Reading a minibinder's interface with a Rickettsiella protein

The surface this binder covers is a stretch of strands, loops and helix, where acidic side chains lie among aromatic and aliphatic ones. It belongs to the target, a DUF2750 domain-containing protein from Rickettsiella. The binder is a 76-residue miniprotein.

Target sequence: MIVKCNKIISPVTKEDLGDKSLWLVKGNKYVILALDWSSKDGIEAYIQTEHYKEPRFISLNGFEFISQMIPSSWAIKIQELGDEKIITMLPASWSHDGFFEDVENQELKAIELFNKEVEQIYREESII

Starting binder: MIDQVLVNVSVPTGSDGPLSEEELARLLKKAREKALKKLRRRGYVADEDTDLSIRSMYQSGGKLYVRYRALVEPAN

The two are predicted to dock like this:
Amino acid sequence: MIVKCNKIISPVTKEDLGDKSLWLVKGNKYVILALDWSSKDGIEAYIQTEHYKEPRFISLNGFEFISQMIPSSWAIKIQELGDEKIITMLPASWSHDGFFEDVENQELKAIELFNKEVEQIYREESII
Amino acid sequence: MIDQVLVNVSVPTGSDGPLSEEELARLLKKAREKALKKLRRRGYVADEDTDLSIRSMYQSGGKLYVRYRALVEPAN
């Protein structure tokens, strides 16, 4: 799944920021690693950029879908928090307890698993 | 400028049983403090006034797992 950045939208003001971003470039394409939907926040995604090794969690407001191919490793996780429903699509191996906490804490096995799934997604999109 | 980041933390519950409202509030306070420390370590301005909302939460294996959405600025 690939998106193109047409506008950079502030998560706070919802305004077009023009070209003001540390990691997003207007006109660039990004590979989606995981996809979230919530009734409150709409469609959001994990992407990886060349400037940062860690993935960025962004709103897809102002983005255009270039490829809607679903990564073969993805599973669907549905959660409820109060009256809000949250739908997450991510590699099934990332769904175990504490995985993202372990990645954030630079746990070697979690990082290896993270990178393995990223590499697989990139292969399926014929990027590598 | 304001950045949107996810922060994932866990705190021990002491049991796998249901949490009372008071126990949950106490654990969420600890989880929030842990998330703020992680955000500061990652180079963000993070304090008591930081916009930090729960995106998901569940209990498993004697821990409460909390995923926060943070709206934060770089410290420099």

Every structure and outcome here is computed, with effects inferred by comparing modelled interfaces, and nothing is measured. Each candidate makes replacements in the binder and is compared with the working design, the best one so far.

At the start, binder Leu6 rests against target Tyr46 and Phe57. Binder Arg55 also touches Phe57 and forms salt bridges with target Asp36, Asp41 and Glu44. What would you expect from Leu6 to His together with Arg55 to Lys?

Prediction: Expect stronger binding, probably. His6 keeps Phe57, Lys55 keeps Asp41 and Glu44, and binder Arg67 picks up Asp36. The acidic cluster stays paired, but some packing is lost, so the contacts do not explain the gain. Both replacements enter the working design.

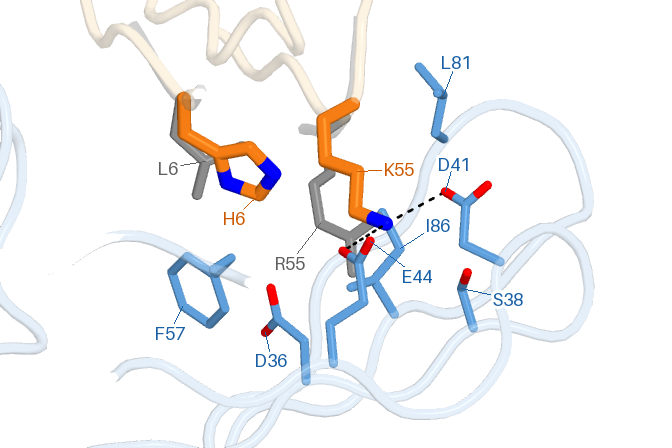
Leu6 to His and Arg55 to Lys near target Asp36, Asp41, Glu44 and Phe57, with old side chains gray, new ones orange and target residues blue. Dashes in these pictures mark polar contacts in a single prediction; only those that persist from model to model count as bonds in the text.

Binder Ile54 only grazes target Leu81, beside Lys55 and its two salt bridges. Is binding diminished by Ile54 to Glu with Lys55 to Arg?

Prediction: Yes, diminished. Arg55 bridges all three acids and adds hydrogen bonds to target Ser38 and Gly42, while Glu54 finds no lasting partner. Extra contacts do not ensure a better design, and a new negative charge near an acidic surface may be the cost.

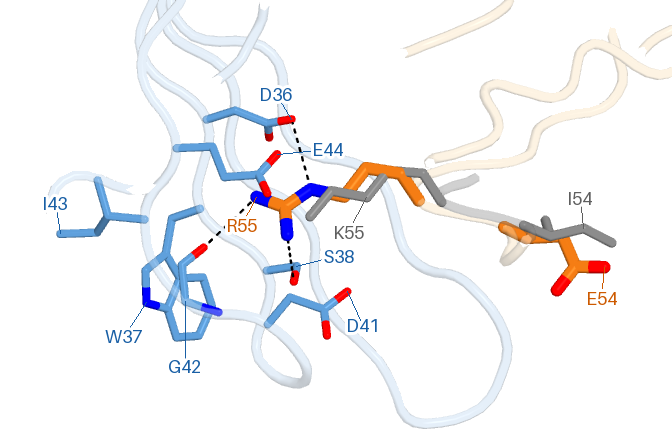
Ile54 to Glu and Lys55 to Arg, with target Asp36, Ser38, Asp41, Gly42 and Glu44.

Binder Tyr44, in a loop, brushes target Tyr52 and Arg56. Should Tyr44 to Phe be considered a gain of binding?

Prediction: No, it is neutral. Phe44 makes no persistent contact, which suggests that the missing hydroxyl contributes little.

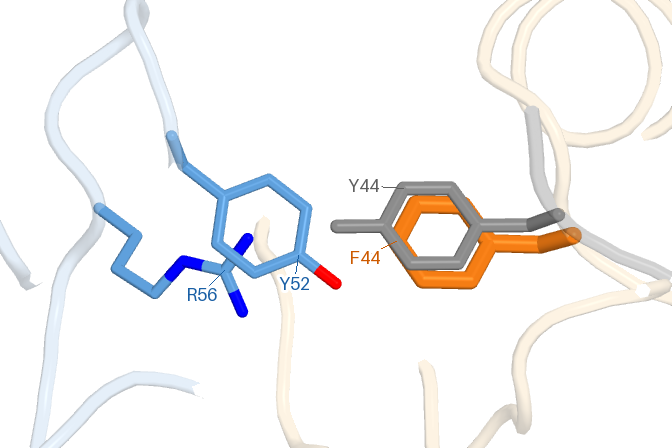
Tyr44 to Phe, with target Tyr52 and Arg56.

On the binder's third strand, Arg69 now lightly touches target Asp41 and Glu44, and Leu71 sits against target Pro11. Would Arg69 to Asn with Leu71 to Tyr help or hurt?

Prediction: Hurt. Tyr71 covers both Pro11 and target Val12, but Asn69 loses touch, and binder Gln4 drops its hydrogen bond to the target's Phe57 backbone. Removing a positive charge near the acids may matter, as may the bulkier ring.

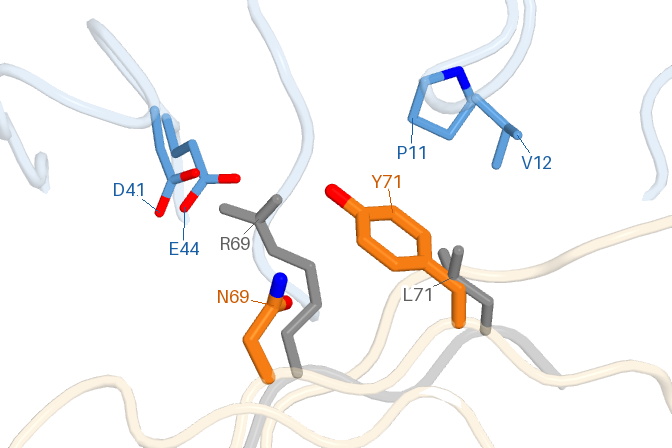
Arg69 to Asn and Leu71 to Tyr, with target Pro11, Val12, Asp41 and Glu44.

Binder Ile2 leans on target Val12, and binder Tyr65 lies across target Asp97 and Gly98. How does Ile2 to Lys with Tyr65 to Ile stack up against the working design?

Prediction: Far behind it. Lys2 lets go of Val12, and Ile65 reaches only Asp97. A charged side chain is a poor partner for valine, and isoleucine lacks tyrosine's broad face, so either could be responsible.

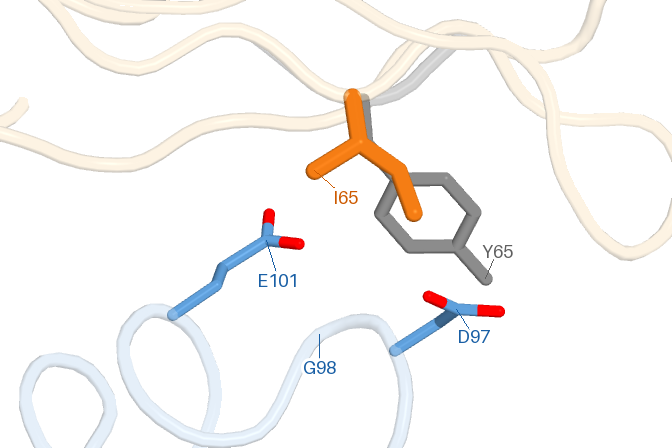
Tyr65 to Ile, with target Asp97, Gly98 and Glu101.

Binder Ser10 hydrogen-bonds to target Glu101 through both backbone and side chain, and Leu71 still touches target Pro11. Does Ser10 to Asp with Leu71 to Glu make a stronger binder?

Prediction: No, a much weaker one. Asp10 keeps the backbone bond but puts a negative charge beside Glu101, which loses its salt bridge to binder Lys34. Glu71 shifts to target Val12. Repulsion is a plausible cause, though the second replacement may contribute.

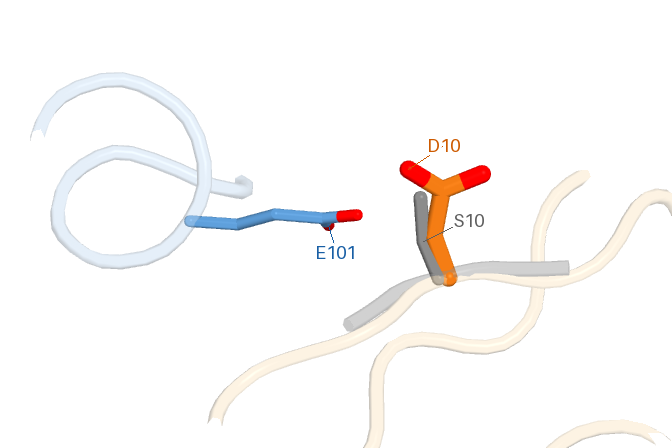
Ser10 to Asp, with target Glu101.

Binder Gln4, on the first strand, touches target Pro11 and hydrogen-bonds to target Glu44 and the Phe57 backbone. What would you expect from Gln4 to Asn?

Prediction: Expect weaker binding, likely. Only the Pro11 contact survives. The same amide on a chain one carbon shorter apparently cannot reach either bonding partner.

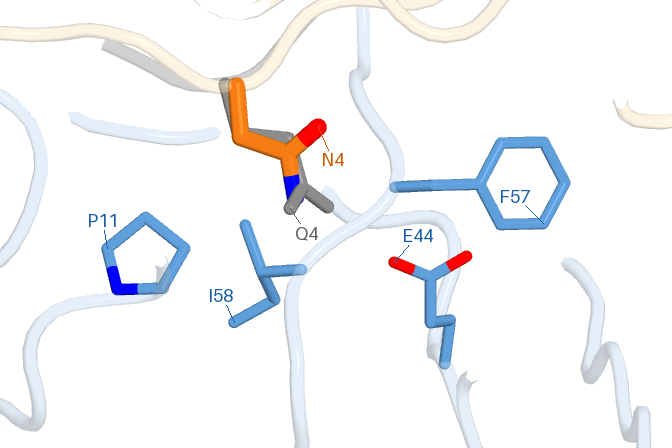
Gln4 to Asn, with target Pro11, Glu44 and Phe57.

From the binder's helix, Arg42 forms a salt bridge with target Glu54. Is binding diminished by Arg42 to Phe?

Prediction: No, it is about the same. The ring settles against target Glu54 and Glu104. Either this packing makes up for the salt bridge, or the bridge is worth little.

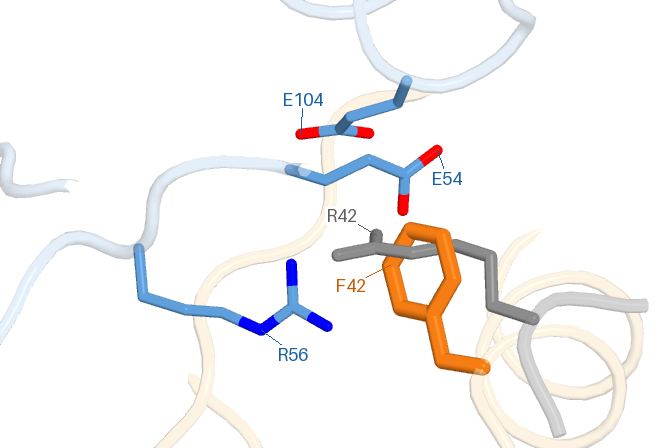
Arg42 to Phe, with target Glu54, Arg56 and Glu104.

Binder His6 rests on target Phe57, and binder Met57 on target Leu81. Should His6 to Gln with Met57 to Gln count as a gain of binding?

Prediction: No, it is neutral. Each glutamine keeps its predecessor's partner, so these positions seem to tolerate a polar side chain long enough to pack.

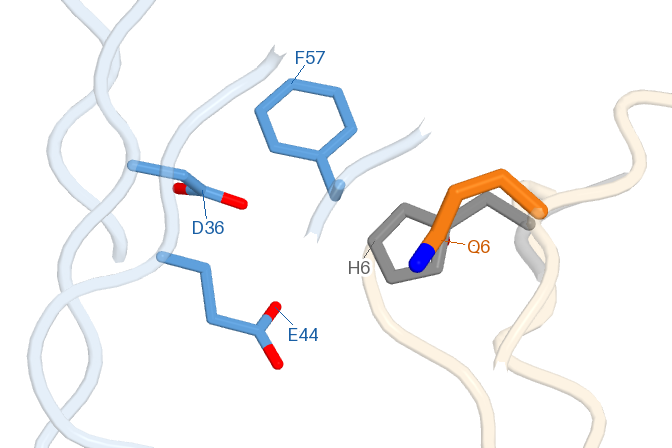
His6 to Gln, with target Asp36, Glu44 and Phe57.

At the binder's tip, Met1 touches target Lys20, Ser21 and Trp23. Would Met1 to Leu help or hurt?

Prediction: Neither, really. Leu1 lies against target Ser21 and Leu22 instead. A chain end is often mobile and may simply exchange one resting place for another.

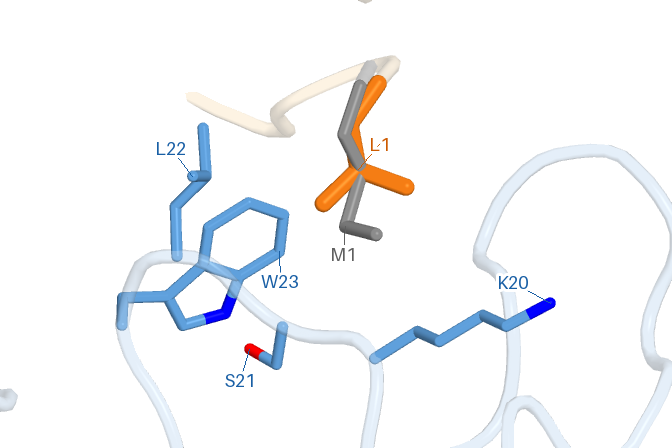
Met1 to Leu, with target Lys20, Ser21, Leu22 and Trp23.

Binder Gln4 holds target Pro11, Glu44 and Phe57, while binder Lys38 pairs with target Glu104 and hydrogen-bonds to target Asn105. How does Gln4 to Leu with Lys38 to Gln stack up?

Prediction: Roughly level. Leu4 packs against Glu44 and Phe57, and Gln38 keeps Asn105 while bonding to the Glu104 backbone. Unlike asparagine, leucine stays in touch with both former bonding partners, so packing may stand in for hydrogen bonds.

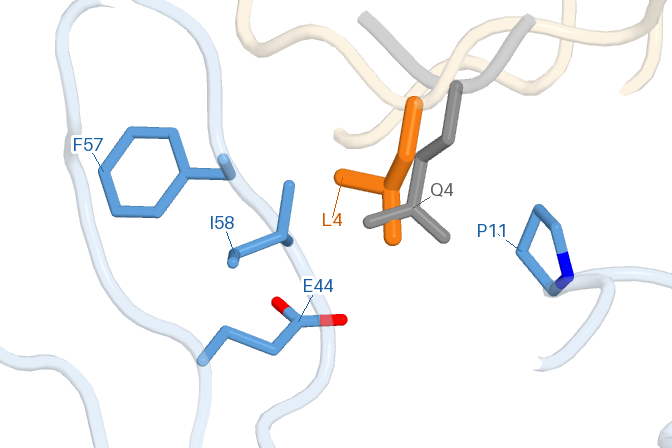
Gln4 to Leu, with target Pro11, Glu44 and Phe57.

Binder Asn8 nestles among target Phe100, Glu101 and Glu104, bonding to Glu104 through both backbone and side chain. Binder Met1 touches target Lys20, Ser21 and Trp23. Does Met1 to Gln with Asn8 to Lys make a stronger binder?

Prediction: No, a far weaker one. Gln1 retains only Trp23 and Lys8 only Phe100, and binder Lys38 loses target Asn105. Lysine might seem to suit the glutamates, but its length probably spoils the close fit of asparagine. The change at the tip could also contribute.

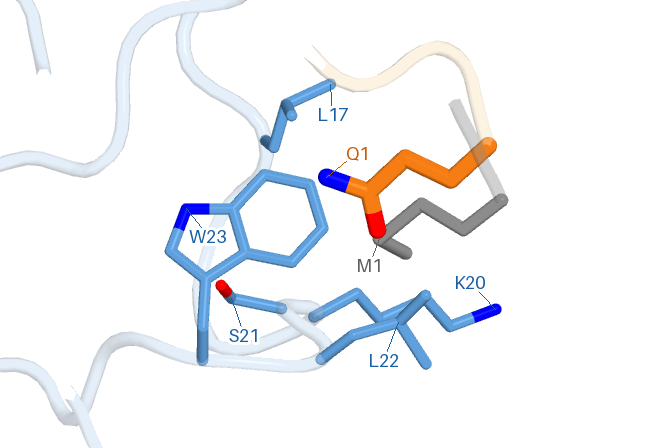
Met1 to Gln, with target Lys20, Ser21, Leu22 and Trp23.

Binder His6 lies on target Phe57, and binder Ser10 has its double grip on target Glu101. What would you expect from His6 to Met with Ser10 to Ala?

Prediction: Expect much weaker binding, likely. Met6 keeps Phe57, but Ala10 merely touches Glu101, and the bridge from binder Lys34 disappears again. Alanine adds no charge, so repulsion cannot account for both position 10 results. The lost serine hydroxyl is the likelier common cause, though neither candidate isolates it.

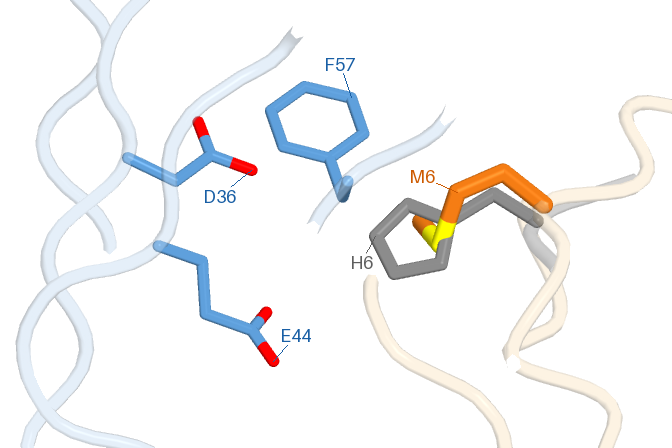
His6 to Met, with target Asp36, Glu44 and Phe57.

Binder Asp3 touches target Trp23 and pairs with target Arg56, while binder Lys55 pairs with target Asp41 and Glu44. Is binding diminished by Asp3 to Glu with Lys55 to Leu?

Prediction: No, it holds about steady. Glu3 keeps both partners and adds a hydrogen bond to target Tyr52, whereas Leu55 has only glancing contacts. The new bond may offset the lost bridges, or the charge at position 55 may be dispensable.

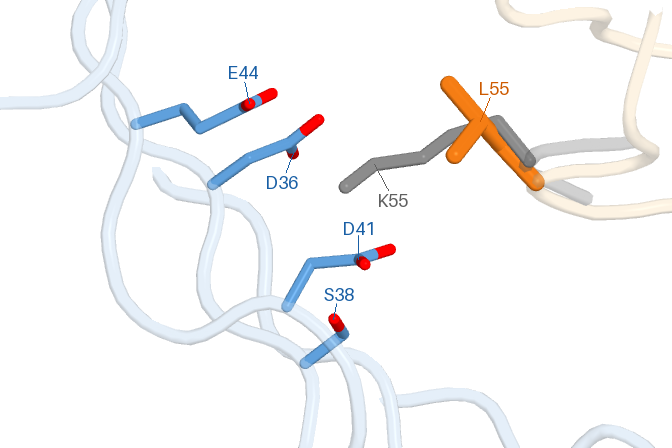
Lys55 to Leu, with target Asp36, Ser38, Asp41 and Glu44.

Consider binder Asn8 again, bonded to target Glu104, along with binder Tyr44, which skims target Tyr52 and Arg56. Is Asn8 to Lys with Tyr44 to Leu a gain of binding?

Prediction: No, it is a large loss. Lys8 again keeps only target Phe100, and Leu44 has no stable contact. The same setback with a different companion strengthens the inference that Asn8 matters.

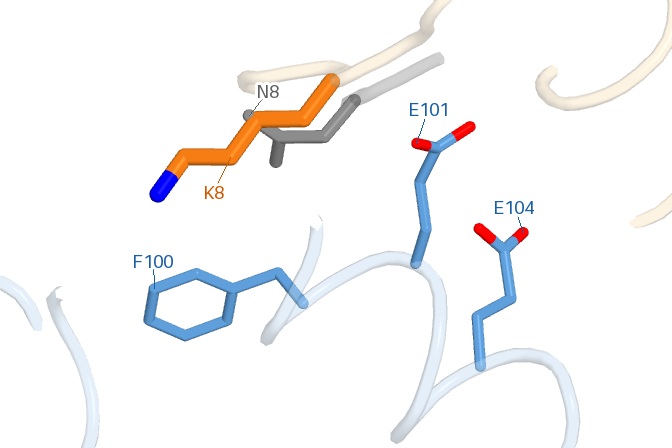
Asn8 to Lys, with target Phe100, Glu101 and Glu104.

Binder Gln4 touches target Pro11 and bonds to Glu44 and Phe57. On the second strand, binder Ser56 scarcely reaches target Gln79, Leu81 and Ile86. Would Gln4 to Lys with Ser56 to Leu help or hurt?

Prediction: Help. Lys4 keeps Pro11 and forms salt bridges with target Asp41 and Glu44, Leu56 packs against Gln79 and Ile86, and binder Lys55 adds target Asp36. A long positive side chain suits the acids, and leucine plausibly fills space that serine leaves empty. Their shares cannot be separated, and both join the working design.

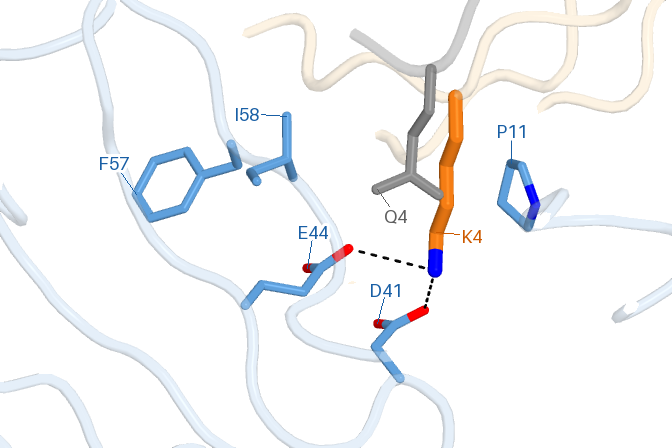
Gln4 to Lys, with target Pro11, Asp41, Glu44 and Phe57.

Binder Glu48 sits in a loop, with no regular contact with the target. How does Glu48 to Pro stack up against the working design?

Prediction: Ahead of it. Pro48 makes no regular contact either, so contacts offer no explanation. Proline may stiffen the loop, or shedding a negative charge may suit this acidic target. Pro48 is carried forward.

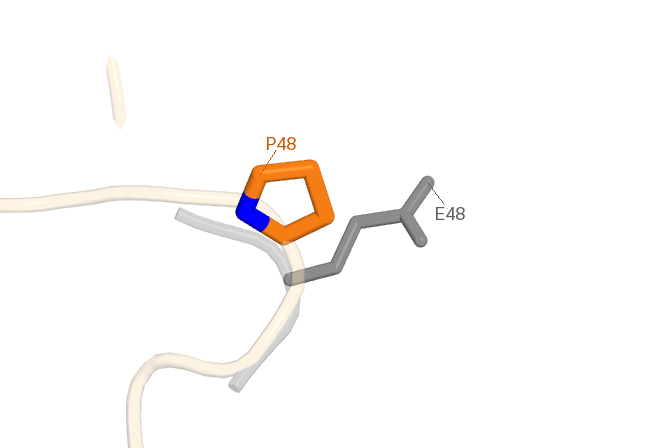
Glu48 to Pro, with no target residue near enough to draw.

Binder Val9, on the first strand, just brushes target Glu101, and binder Leu56 sits against target Gln79 and Ile86. Does Val9 to Pro with Leu56 to Phe make a stronger binder?

Prediction: No, a weaker one. Pro9 remains marginal and Phe56 loses Ile86. Binder Lys4 also gives up a backbone bond to target Arg56, and binder His6 a hydrogen bond to target Glu44. Proline may distort the strand, or the ring may fit less well than leucine.

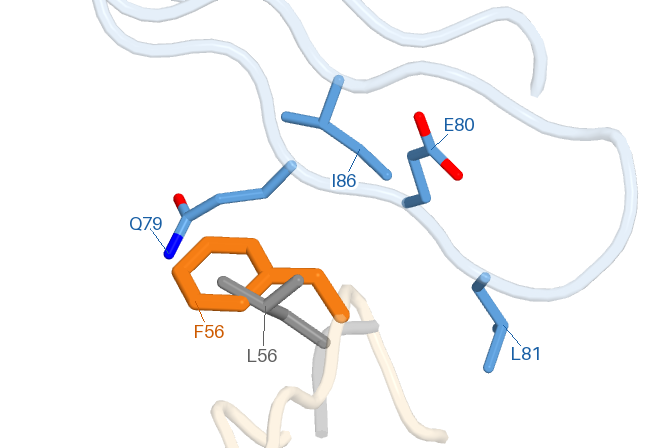
Leu56 to Phe, with target Gln79, Glu80, Leu81 and Ile86.

The best design overall carries Gln4 to Lys, Leu6 to His, Glu48 to Pro, Arg55 to Lys and Ser56 to Leu. It is predicted to bind far better than the start, with a confidently modelled interface.

Final binder: MIDKVHVNVSVPTGSDGPLSEEELARLLKKAREKALKKLRRRGYVADPDTDLSIKLMYQSGGKLYVRYRALVEPAN

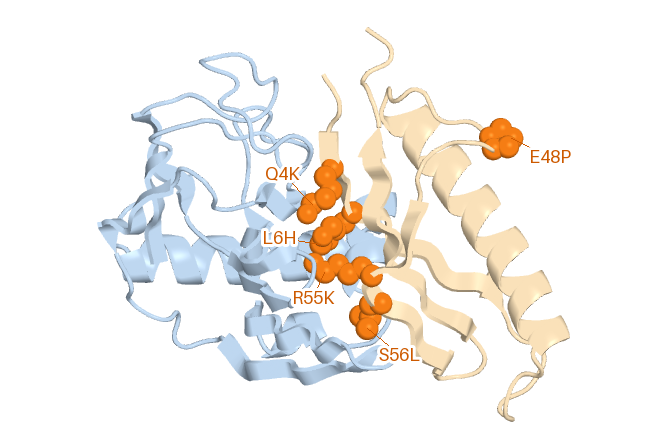
The whole final complex, with the target pale blue, the binder pale orange and side chains that differ from the start as orange spheres.

What does this target want? The predictions favor short polar side chains at binder positions 8 and 10, with Asn8 bonding to target Glu104 and Ser10 to target Glu101, supported by binder Lys34 and Lys38. They favor positive charge facing target Asp36, Asp41 and Glu44, supplied by binder Lys4, Lys55, Arg67 and Arg69, although not every salt bridge appears essential. For packing, they favor binder Leu56 against target Gln79 and Ile86, Ile2 against Val12, and Tyr65 over Asp97 and Gly98. Away from the interface, they favor binder Pro48.

The predictions argue against asparagine at binder position 4 and, on evidence from paired replacements, against lysine at 8 and aspartate or alanine at 10. Lysine at 2, proline at 9, phenylalanine at 56, isoleucine at 65, asparagine at 69, tyrosine at 71 and glutamate at 54 or 71 also call for caution, though each appears in just one paired candidate.